Target, a DUF4476 domain-containing protein from Rotaria: MNSSMFDYLVRTVKKNNCPIYQMETIQVAIGAAGQVSGSQVAQLLKSVSTDDDKLELAKMAYGYAVDPASYATIVGETFSSSYTKAVLNAYIQRHW

Starting antibody Fv, numbered sequentially along each chain: VH: QVQLVESGGGVVQPGGSLRLSCAASGFTFSSSAMHWVRQVPGKGLEWVAIIWEDESQKYYADSVQGRFTISRDNSKKTLFLRMNSLRAEDTAVYYCAKVINNNRAIEYWGQGTLVTVSS VL: DIQMTQSPSTLSASVGDRVTITCRASQGVKLFLAWYQQKPGKAPKLLIYKASTLQSGVPSRFSGSGSGTEFTLTITSLQPEDFATYYCQQESRGYTFGQGTKVEIK

Backbone model:
Amino acid sequence: MNSSMFDYLVRTVKKNNCPIYQMETIQVAIGAAGQVSGSQVAQLLKSVSTDDDKLELAKMAYGYAVDPASYATIVGETFSSSYTKAVLNAYIQRHW
Amino acid sequence: QVQLVESGGGVVQPGGSLRLSCAASGFTFSSSAMHWVRQVPGKGLEWVAIIWEDESQKYYADSVQGRFTISRDNSKKTLFLRMNSLRAEDTAVYYCAKVINNNRAIEYWGQGTLVTVSS
Amino acid sequence: DIQMTQSPSTLSASVGDRVTITCRASQGVKLFLAWYQQKPGKAPKLLIYKASTLQSGVPSRFSGSGSGTEFTLTITSLQPEDFATYYCQQESRGYTFGQGTKVEIK
């Protein structure tokens, strides 16, 4: 995702604490950009409150990730539970 | 300067085994995903396997799943492919390949090593 | 598995010609498409990645376009050194190569 689009997205997501709007806004923007990095995903997930919502976004965004080898490590740092990290790793093994 | 040098190719009988090696230099090997890709002489390219910098993440083409094992030794900057239960259709030039940092595309290829499976 | 189909299989052209090679995916691959050049007896060389990003050291006469299921490699002024076989590869889900397009210089 280009830096200007990414900066706008980060600010937009920070301003709105509604989980539904955060989820839709992030998914639409990643789809429109066509590509995203693990570090960009991790930064977006910092505004998302629950591991369940983080995990849903992380799974969707993986299909757009430019850095699949480091993705789970970078994005997994935003999870509060090691269980959620394990679920993401299992998802990536099936969808690599 | 990135260099990838494959070795260990040769002639084997069907059902035999072989281990390919790839010596890597000119980049941080331990931070890079690595591929094996093969090509039947005069034919197209076929992806074989990938290993992440972490050995716990390995993936294989369906045609080699259960017969081939990709591995790496980061201290020796070496990639391996152990090939068991070899078949005639495994005859190919095998390339070691490195991805672009922060990308999925293959950036550098070795010169390849020939594996011939013949009775 | 995502199938990649290139056309044409073989192409003959003169020095200076504009050459176009197409690659179609059986499923959407977003922007995860690369183009490689392979000369006889040599390993493949990366030309383009992310559908349209030119690899460092590749001449600007090469360009890529497309997204989703349909992609194009263009050579705007064919040179003698461009005689080669060209492959597309998707990297969206697994890694699948096209069958190749051989470009022959008249």
């Amino acid at each position: 995702m280009n830096s200007s689009m990414f900066d706008y997205l980060v600010r937009t997501v920070k301003k709105n604490n509604c989980p539904i709007y955060q989820m839709e806004t992030i998914q639409v923007a990643i789809g429109a950009a066509g590509q995203v990095s693990g570090s960009q995903v991790a930064q977006l997930l910092k505004s998302v409150s629950t591991d369940d919502d983080k995990l849903e976004l992380a799974k969707m965004a993986y299909g757009y990730a430019v850095d699949p080898a480091s993705y789970a490590t970078i994005v997994g740092e935003t999870f509060s539970s090691s269980y959620t990290k394990a679920v993401l790793n299992a998802y990536i093994q099936r969808h690599w | 300067q990135v260099q990838l040098v494959e070795s260990g190719g040769g002639v084997v009988q069907p059902g035999g085994s072989l281990r390919l090696s790839c010596a890597a230099s000119g980049f941080t090997f331990s931070s890079s995903a690595m591929h094996w890709v093969r090509q039947v002489p005069g034919k197209g390219l076929e992806w074989v396997a990938i290993i992440w910098e972490d050995e716990s993440q390995k993936y294989y083409a369906d045609s080699v799943q259960g017969r081939f094992t990709i591995s790496r030794d980061n201290s020796k900057k070496t990639l391996f492919l152990r090939m068991n239960s070899l078949r005639a259709e495994d005859t190919a030039v095998y390339y070691c390949a490195k991805v672009i940092n922060n990308n999925r595309a293959i950036e550098y290829w070795g010169q390849g090593t020939l594996v011939t499976v013949s009775s | 598995d995502i199938q990649m189909t290139q056309s044409p299989s073989t192409l003959s052209a003169s020095v200076g010609d504009r050459v176009t090679i197409t690659c179609r995916a059986s499923q959407g691959v977003k922007l995860f498409l690369a183009w490689y050049q392979q000369k006889p007896g040599k390993a493949p060389k990366l030309l383009i990645y992310k559908a349209s990003t030119l690899q460092s050291g590749v001449p600007s006469r090469f360009s890529g376009s497309g997204s989703g299921t349909e992609f194009t490699l263009t050579i705007t002024s064919l040179q003698p050194e461009d005689f080669a076989t060209y492959y597309c590869q998707q990297e969206s889900r697994g890694y699948t190569f096209g069958q190749g397009t051989k470009v022959e210089i008249k």

The site comprised the target's G34 and Q35, a stretch of helix and loop from Y62 to T73, and the C-terminal residues N89, I92, Q93 and W96. All structures and binding effects came from computation, and none was measured. Below, antibody residues are marked VH or VL, and unmarked residues are the target's. Each variant was compared with the template, the best design up to that point.

VL K50->Q raised computed binding. The starting Fv had no reliable pose, whereas the variant docked with VL Q50, in CDR-L2, grazing Q35. A neutral amide may suit this polar neighbor better than a charged lysine, though so faint a contact explained little. This became the template.

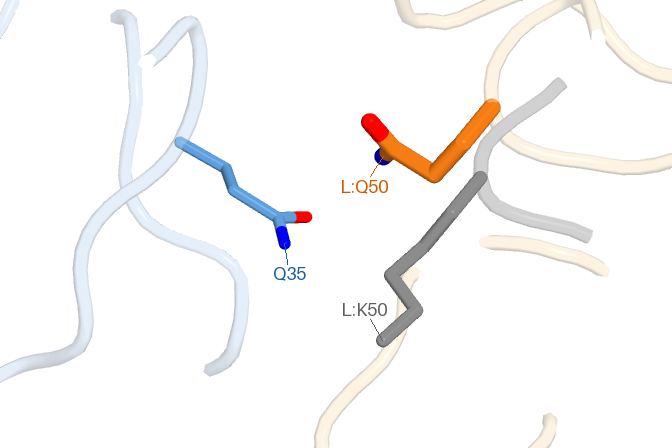
VL K50->Q beside Q35, with the old side chain gray, the new one orange and target residues blue. Each close-up shows one of several predicted models, with close polar atoms joined by dashes; the description keeps to bonds found in a majority of the models.

VH Y59->N + VL R93->M + VL Y95->I left computed binding about level. VH N59 (CDR-H2) and VL I95 (CDR-L3) still packed on W96, and the asparagine hydrogen-bonded to the Q93 backbone. The methionine lost the arginine's bonds to the R94 and H95 backbone, while CDR-H3 traded bonds to V66 and Y62 for one to A69. Gains and losses apparently cancelled, and the template stayed.

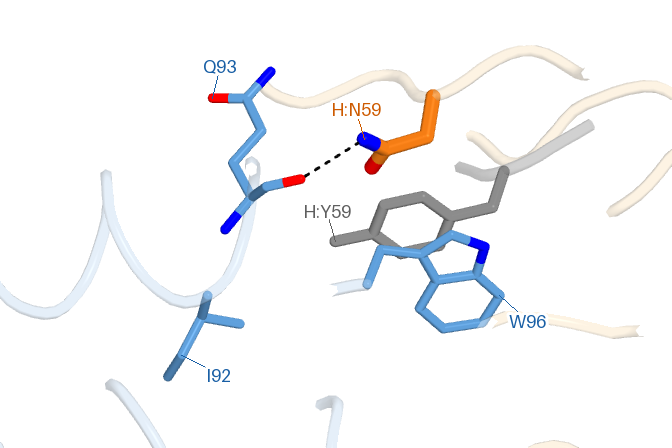
VH Y59->N with I92, Q93 and W96.

VH Y59->L + VL F32->G made the Fv far less likely to bind, by the model, and was dropped. The old rings had rested on W96 and Y64, respectively, and the variant had no reliable pose. Glycine left CDR-L1 no side chain to offer Y64, a plausible cause, although the leucine could have contributed.

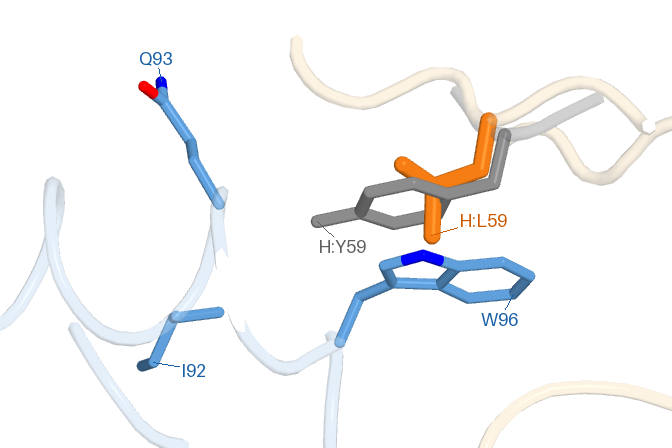
VH Y59->L with I92, Q93 and W96, the variant laid onto the template's pose.

With VH E53->Q + VH N102->D + VH N103->G, computed binding went up. VH Q53, in CDR-H2, shed a negative charge and brushed S70 as well as A69. In CDR-H3, VH G103 kept the backbone-to-backbone hydrogen bond with V66, which needs no side chain. VH D102 sat near the like-charged D67, normally a liability, so the contacts did not readily explain the gain. All three were carried forward.

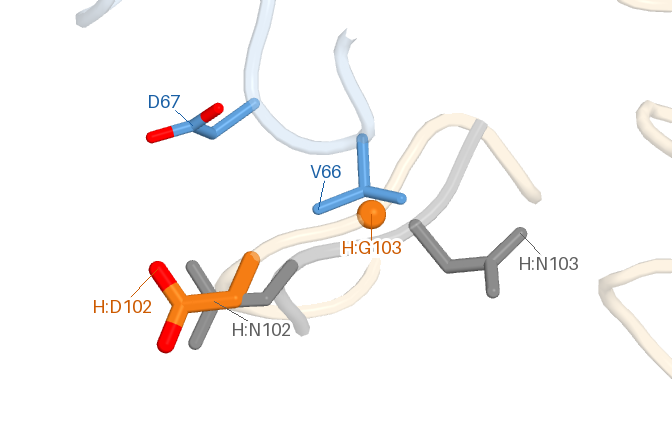
VH N103->G and VH N102->D with V66 and D67.

VL F32->W + VL R93->K sent computed binding sharply up. Like the phenylalanine, the tryptophan lay on Y64, A65 and V66, but it also reached Q35 and hydrogen-bonded to the G63 backbone, while VL K30 lost its own bond there. An indole offers both a broad face and an NH donor, and it probably mattered more than VL K93, which only skimmed W96. Both entered the template.

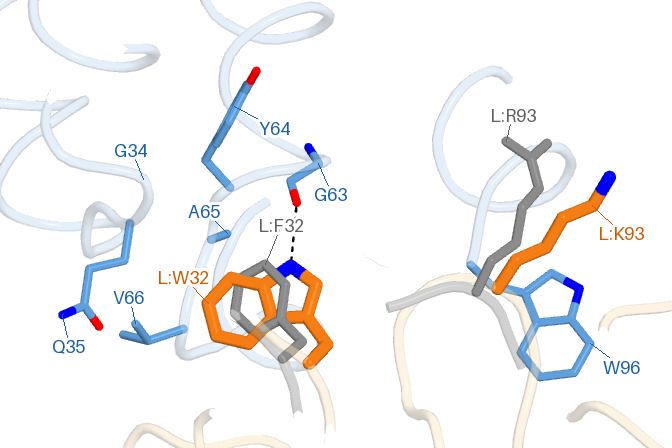
VL F32->W and VL R93->K with G34, Q35, G63 to V66 and W96.

VH W52->F + VH Y59->P + VL W32->F was much less likely to bind, by the model. VH F52, in CDR-H2, kept P68, A69 and W96 but lost I92, and VL F32 gave up Q35 and the G63 bond. The proline still packed on W96, and VH Q57 gained contacts with N89 and Q93. Shrinking the tryptophans seemed the likelier cause, and the template was unchanged.

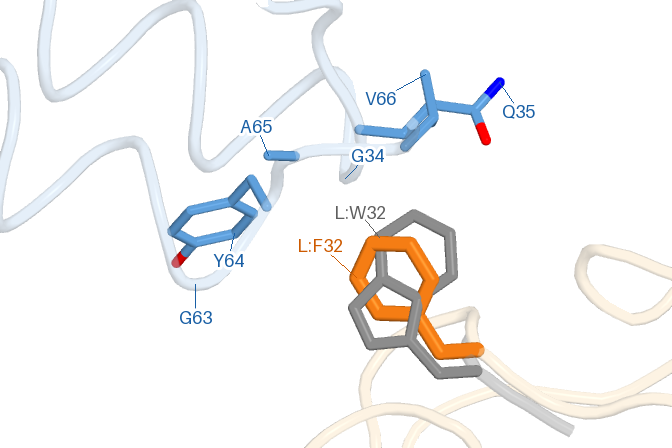
VL W32->F with G34, Q35 and G63 to V66.

The reversion VH G103->N lowered computed binding. The backbone bond to V66 survived, and VH R104 even gained one to the Y62 backbone, so the contacts did not account for the decline. Glycine may let CDR-H3 bend against the target with less strain, and it was retained.

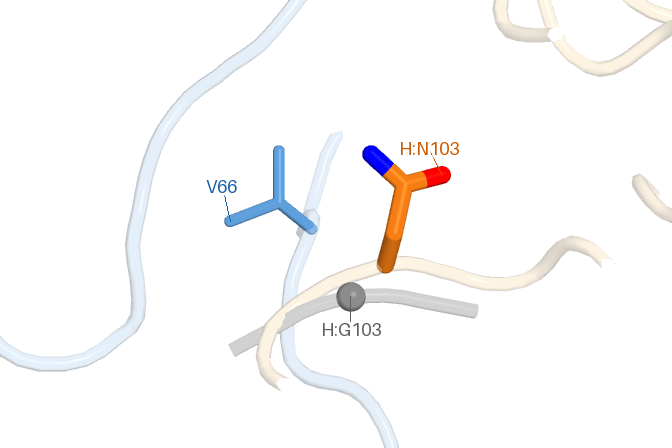
VH G103->N beside V66.

After VH W52->L + VL G94->I, computed binding fell steeply. The leucine touched A69 and W96 but no longer spanned P68 and I92. VL I94, in CDR-L3, gained packing and a backbone bond with W96, yet VH W47 and VL Y95 lost their hold on that residue. A smaller side chain at one position and crowding at the other may both have hurt, and neither was kept.

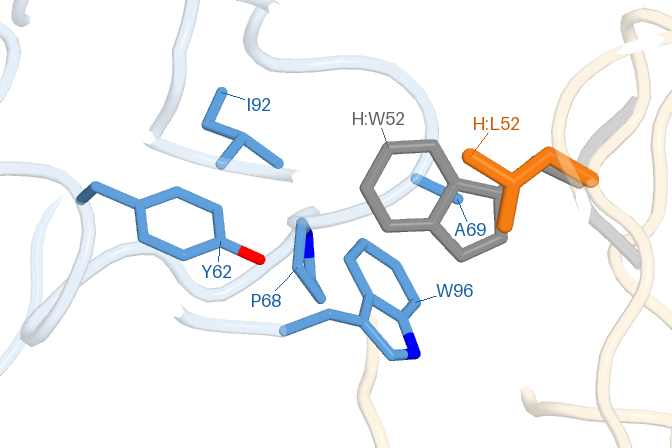
VH W52->L with Y62, P68, A69, I92 and W96.

VH V99->N + VH I100->K + VL E91->S made binding more likely, by the model. None of these CDR-H3 and CDR-L3 positions held a lasting target contact before or after. Nearby, however, VH D102 now packed on V66 and VH R104 bonded to the Y62 backbone, suggesting an indirect effect on loop shape. The variant became the template.

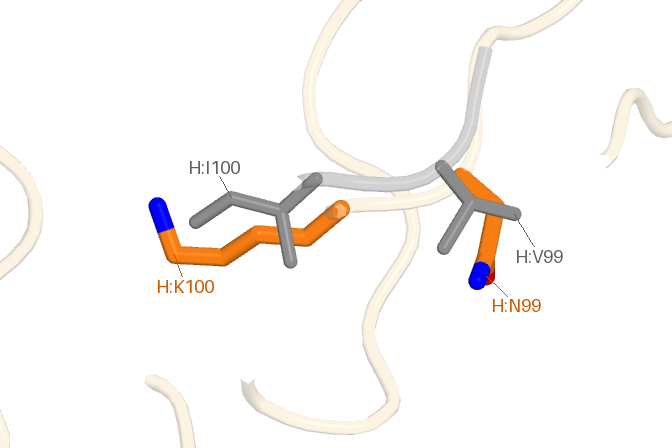
VH V99->N and VH I100->K, with no target residue close enough to draw.

Computed binding after VH Y59->F + VL S92->D + VL G94->S was essentially unchanged. VH F59 packed on Q93 as well as W96, so the tyrosine hydroxyl seemed dispensable. VL S94 settled against W96 and VH Q57 engaged N89 and Q93, but VL D92 made only glancing contacts and VH I50 came off W96. The template stood.

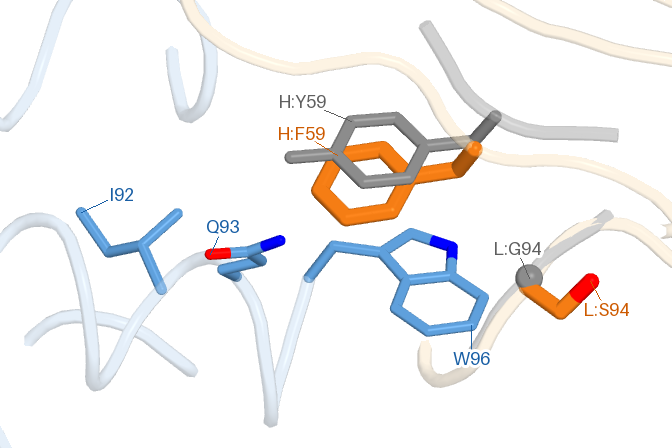
VH Y59->F and VL G94->S with I92, Q93 and W96.

VH I50->E + VH Y59->M + VH D102->R brought computed binding far down. Both CDR-H2 positions lost their packing on W96, the pose shifted, and VL L31 left G34. The arginine, which might have paired with D67, instead left V66 and only brushed Y62 and W96. A carboxylate was probably a poor substitute for isoleucine against an indole. The variant was discarded.

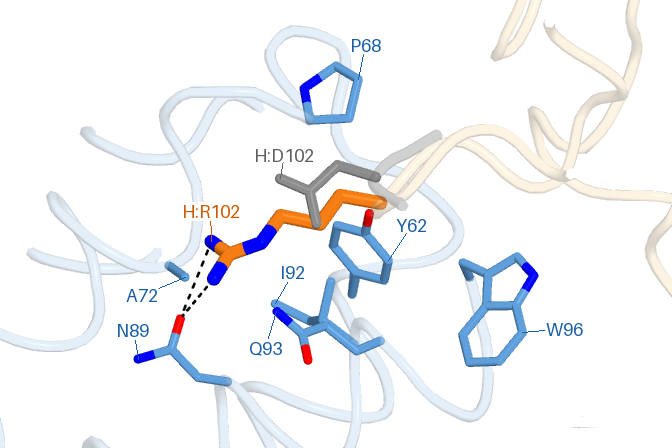
VH D102->R with Y62, P68, A72, N89, I92, Q93 and W96, the old binder laid onto the new pose.

VL S92->R + VL Y95->L was less likely to bind, by the model, and was set aside. The leucine packed on W96 as the tyrosine had, and the arginine, like the serine, hardly met it. VL K30 lost its packing on G63, hinting that extra bulk or charge in CDR-L3 disturbed CDR-L1, but the cause remained unclear.

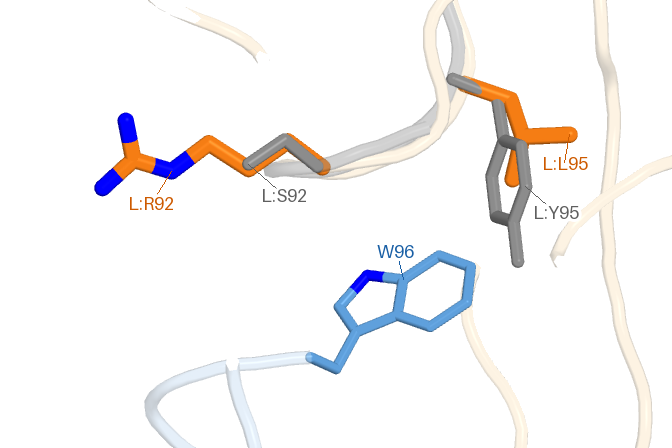
VL Y95->L and VL S92->R beside W96.

VH Q53->N + VL W32->Y caused a large drop in computed binding, and no reliable pose remained. In the template, VH Q53 had packed on A69 and hydrogen-bonded to S70, while VL W32 bonded to G63 and covered Y64 to V66. Asparagine may have been too short, and tyrosine places its donor differently from tryptophan. The template kept both original residues.

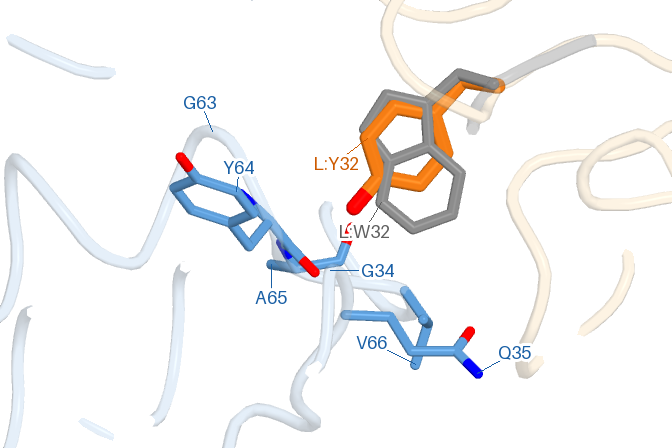
VL W32->Y with G34, Q35 and G63 to V66.

By the model, VH Y59->L + VH N101->R + VH G103->I was far less likely to bind and was not adopted. It could not be docked with confidence. VH Y59 had packed on W96, and VH N101 had only grazed V66 and D67. A branched residue at VH 103 could have distorted the backbone that bonded to V66, consistent with the earlier preference for glycine, but this replacement was not isolated.

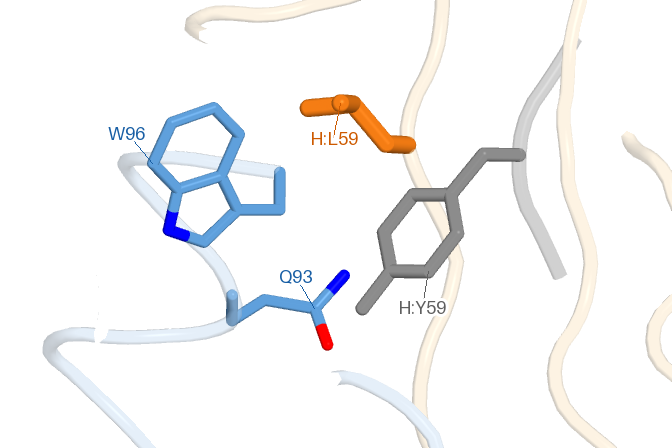
VH Y59->L with Q93 and W96.

With VH Q57->E + VH D102->F + VL L31->T, computed binding went down heavily, and the pose became uncertain. The old residues had, respectively, brushed Q93, packed on V66 and packed on G34. A new charge in CDR-H2, a bulky ring in CDR-H3 or a shorter, polar side chain in CDR-L1 could each have been responsible. None was carried forward.

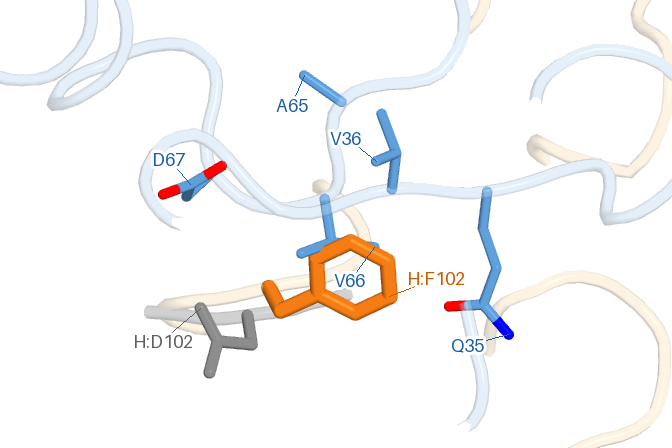
VH D102->F with Q35, V36 and A65 to D67, the variant laid onto the template's pose.

VH Y59->P + VL Y95->I increased computed binding. Both smaller nonpolar residues kept the packing on W96, and VH Q57 now hydrogen-bonded to the N89 backbone and packed on I92 and Q93. Proline may have helped seat CDR-H2 against that helix, since similar VH Q57 contacts had accompanied it before, although they also appeared with VH F59. Both replacements were kept.

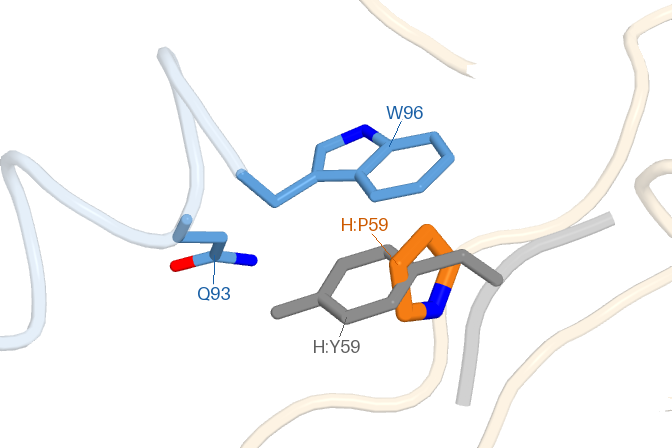
VH Y59->P with Q93 and W96.

That variant was the best overall, with a confidently modelled interface, and was far more likely to bind than the starting Fv, by the model.

Final sequence: VH: QVQLVESGGGVVQPGGSLRLSCAASGFTFSSSAMHWVRQVPGKGLEWVAIIWQDESQKPYADSVQGRFTISRDNSKKTLFLRMNSLRAEDTAVYYCAKNKNDGRAIEYWGQGTLVTVSS VL: DIQMTQSPSTLSASVGDRVTITCRASQGVKLWLAWYQQKPGKAPKLLIYQASTLQSGVPSRFSGSGSGTEFTLTITSLQPEDFATYYCQQSSKGITFGQGTKVEIK

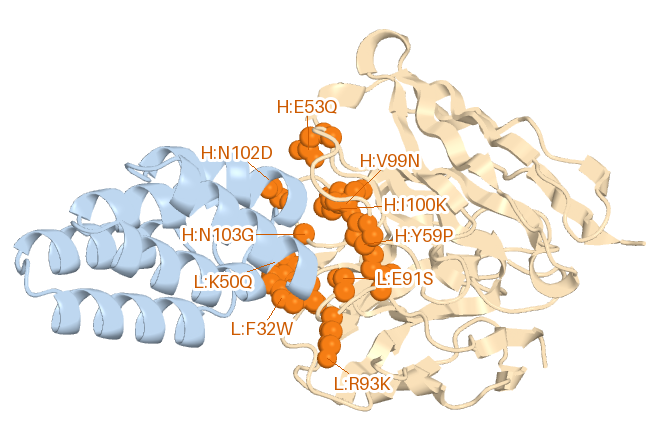
The final complex, with the target pale blue, the binder pale orange and side chains that differ from the start as orange spheres.

The predictions favored a nonpolar cradle for W96, built from framework VH W47 together with VH I50, VH W52, VH P59 and VL I95. Tyrosine was not required at VH 59 or VL 95. They also favored broad indoles on the target's central stretch, with VH W52 over P68 and A69, and VL W32 over Y64 to V66 and bonded to G63, flanked by VL K30 and VL L31.

Much of the polar recognition used the target's backbone, with VH G103 bonding to V66 and VH R104 to Y62 and A65. Glutamines suited the rim: VH Q53 at S70, VH Q57 at N89 and VL Q50 at Q35.

The predictions argued against a side chain at VH 103 and, less directly because those replacements came in combinations, against shrinking either indole, a charge at VH 50, leucine at VH 59, or bulk at VH 102 and VL 92.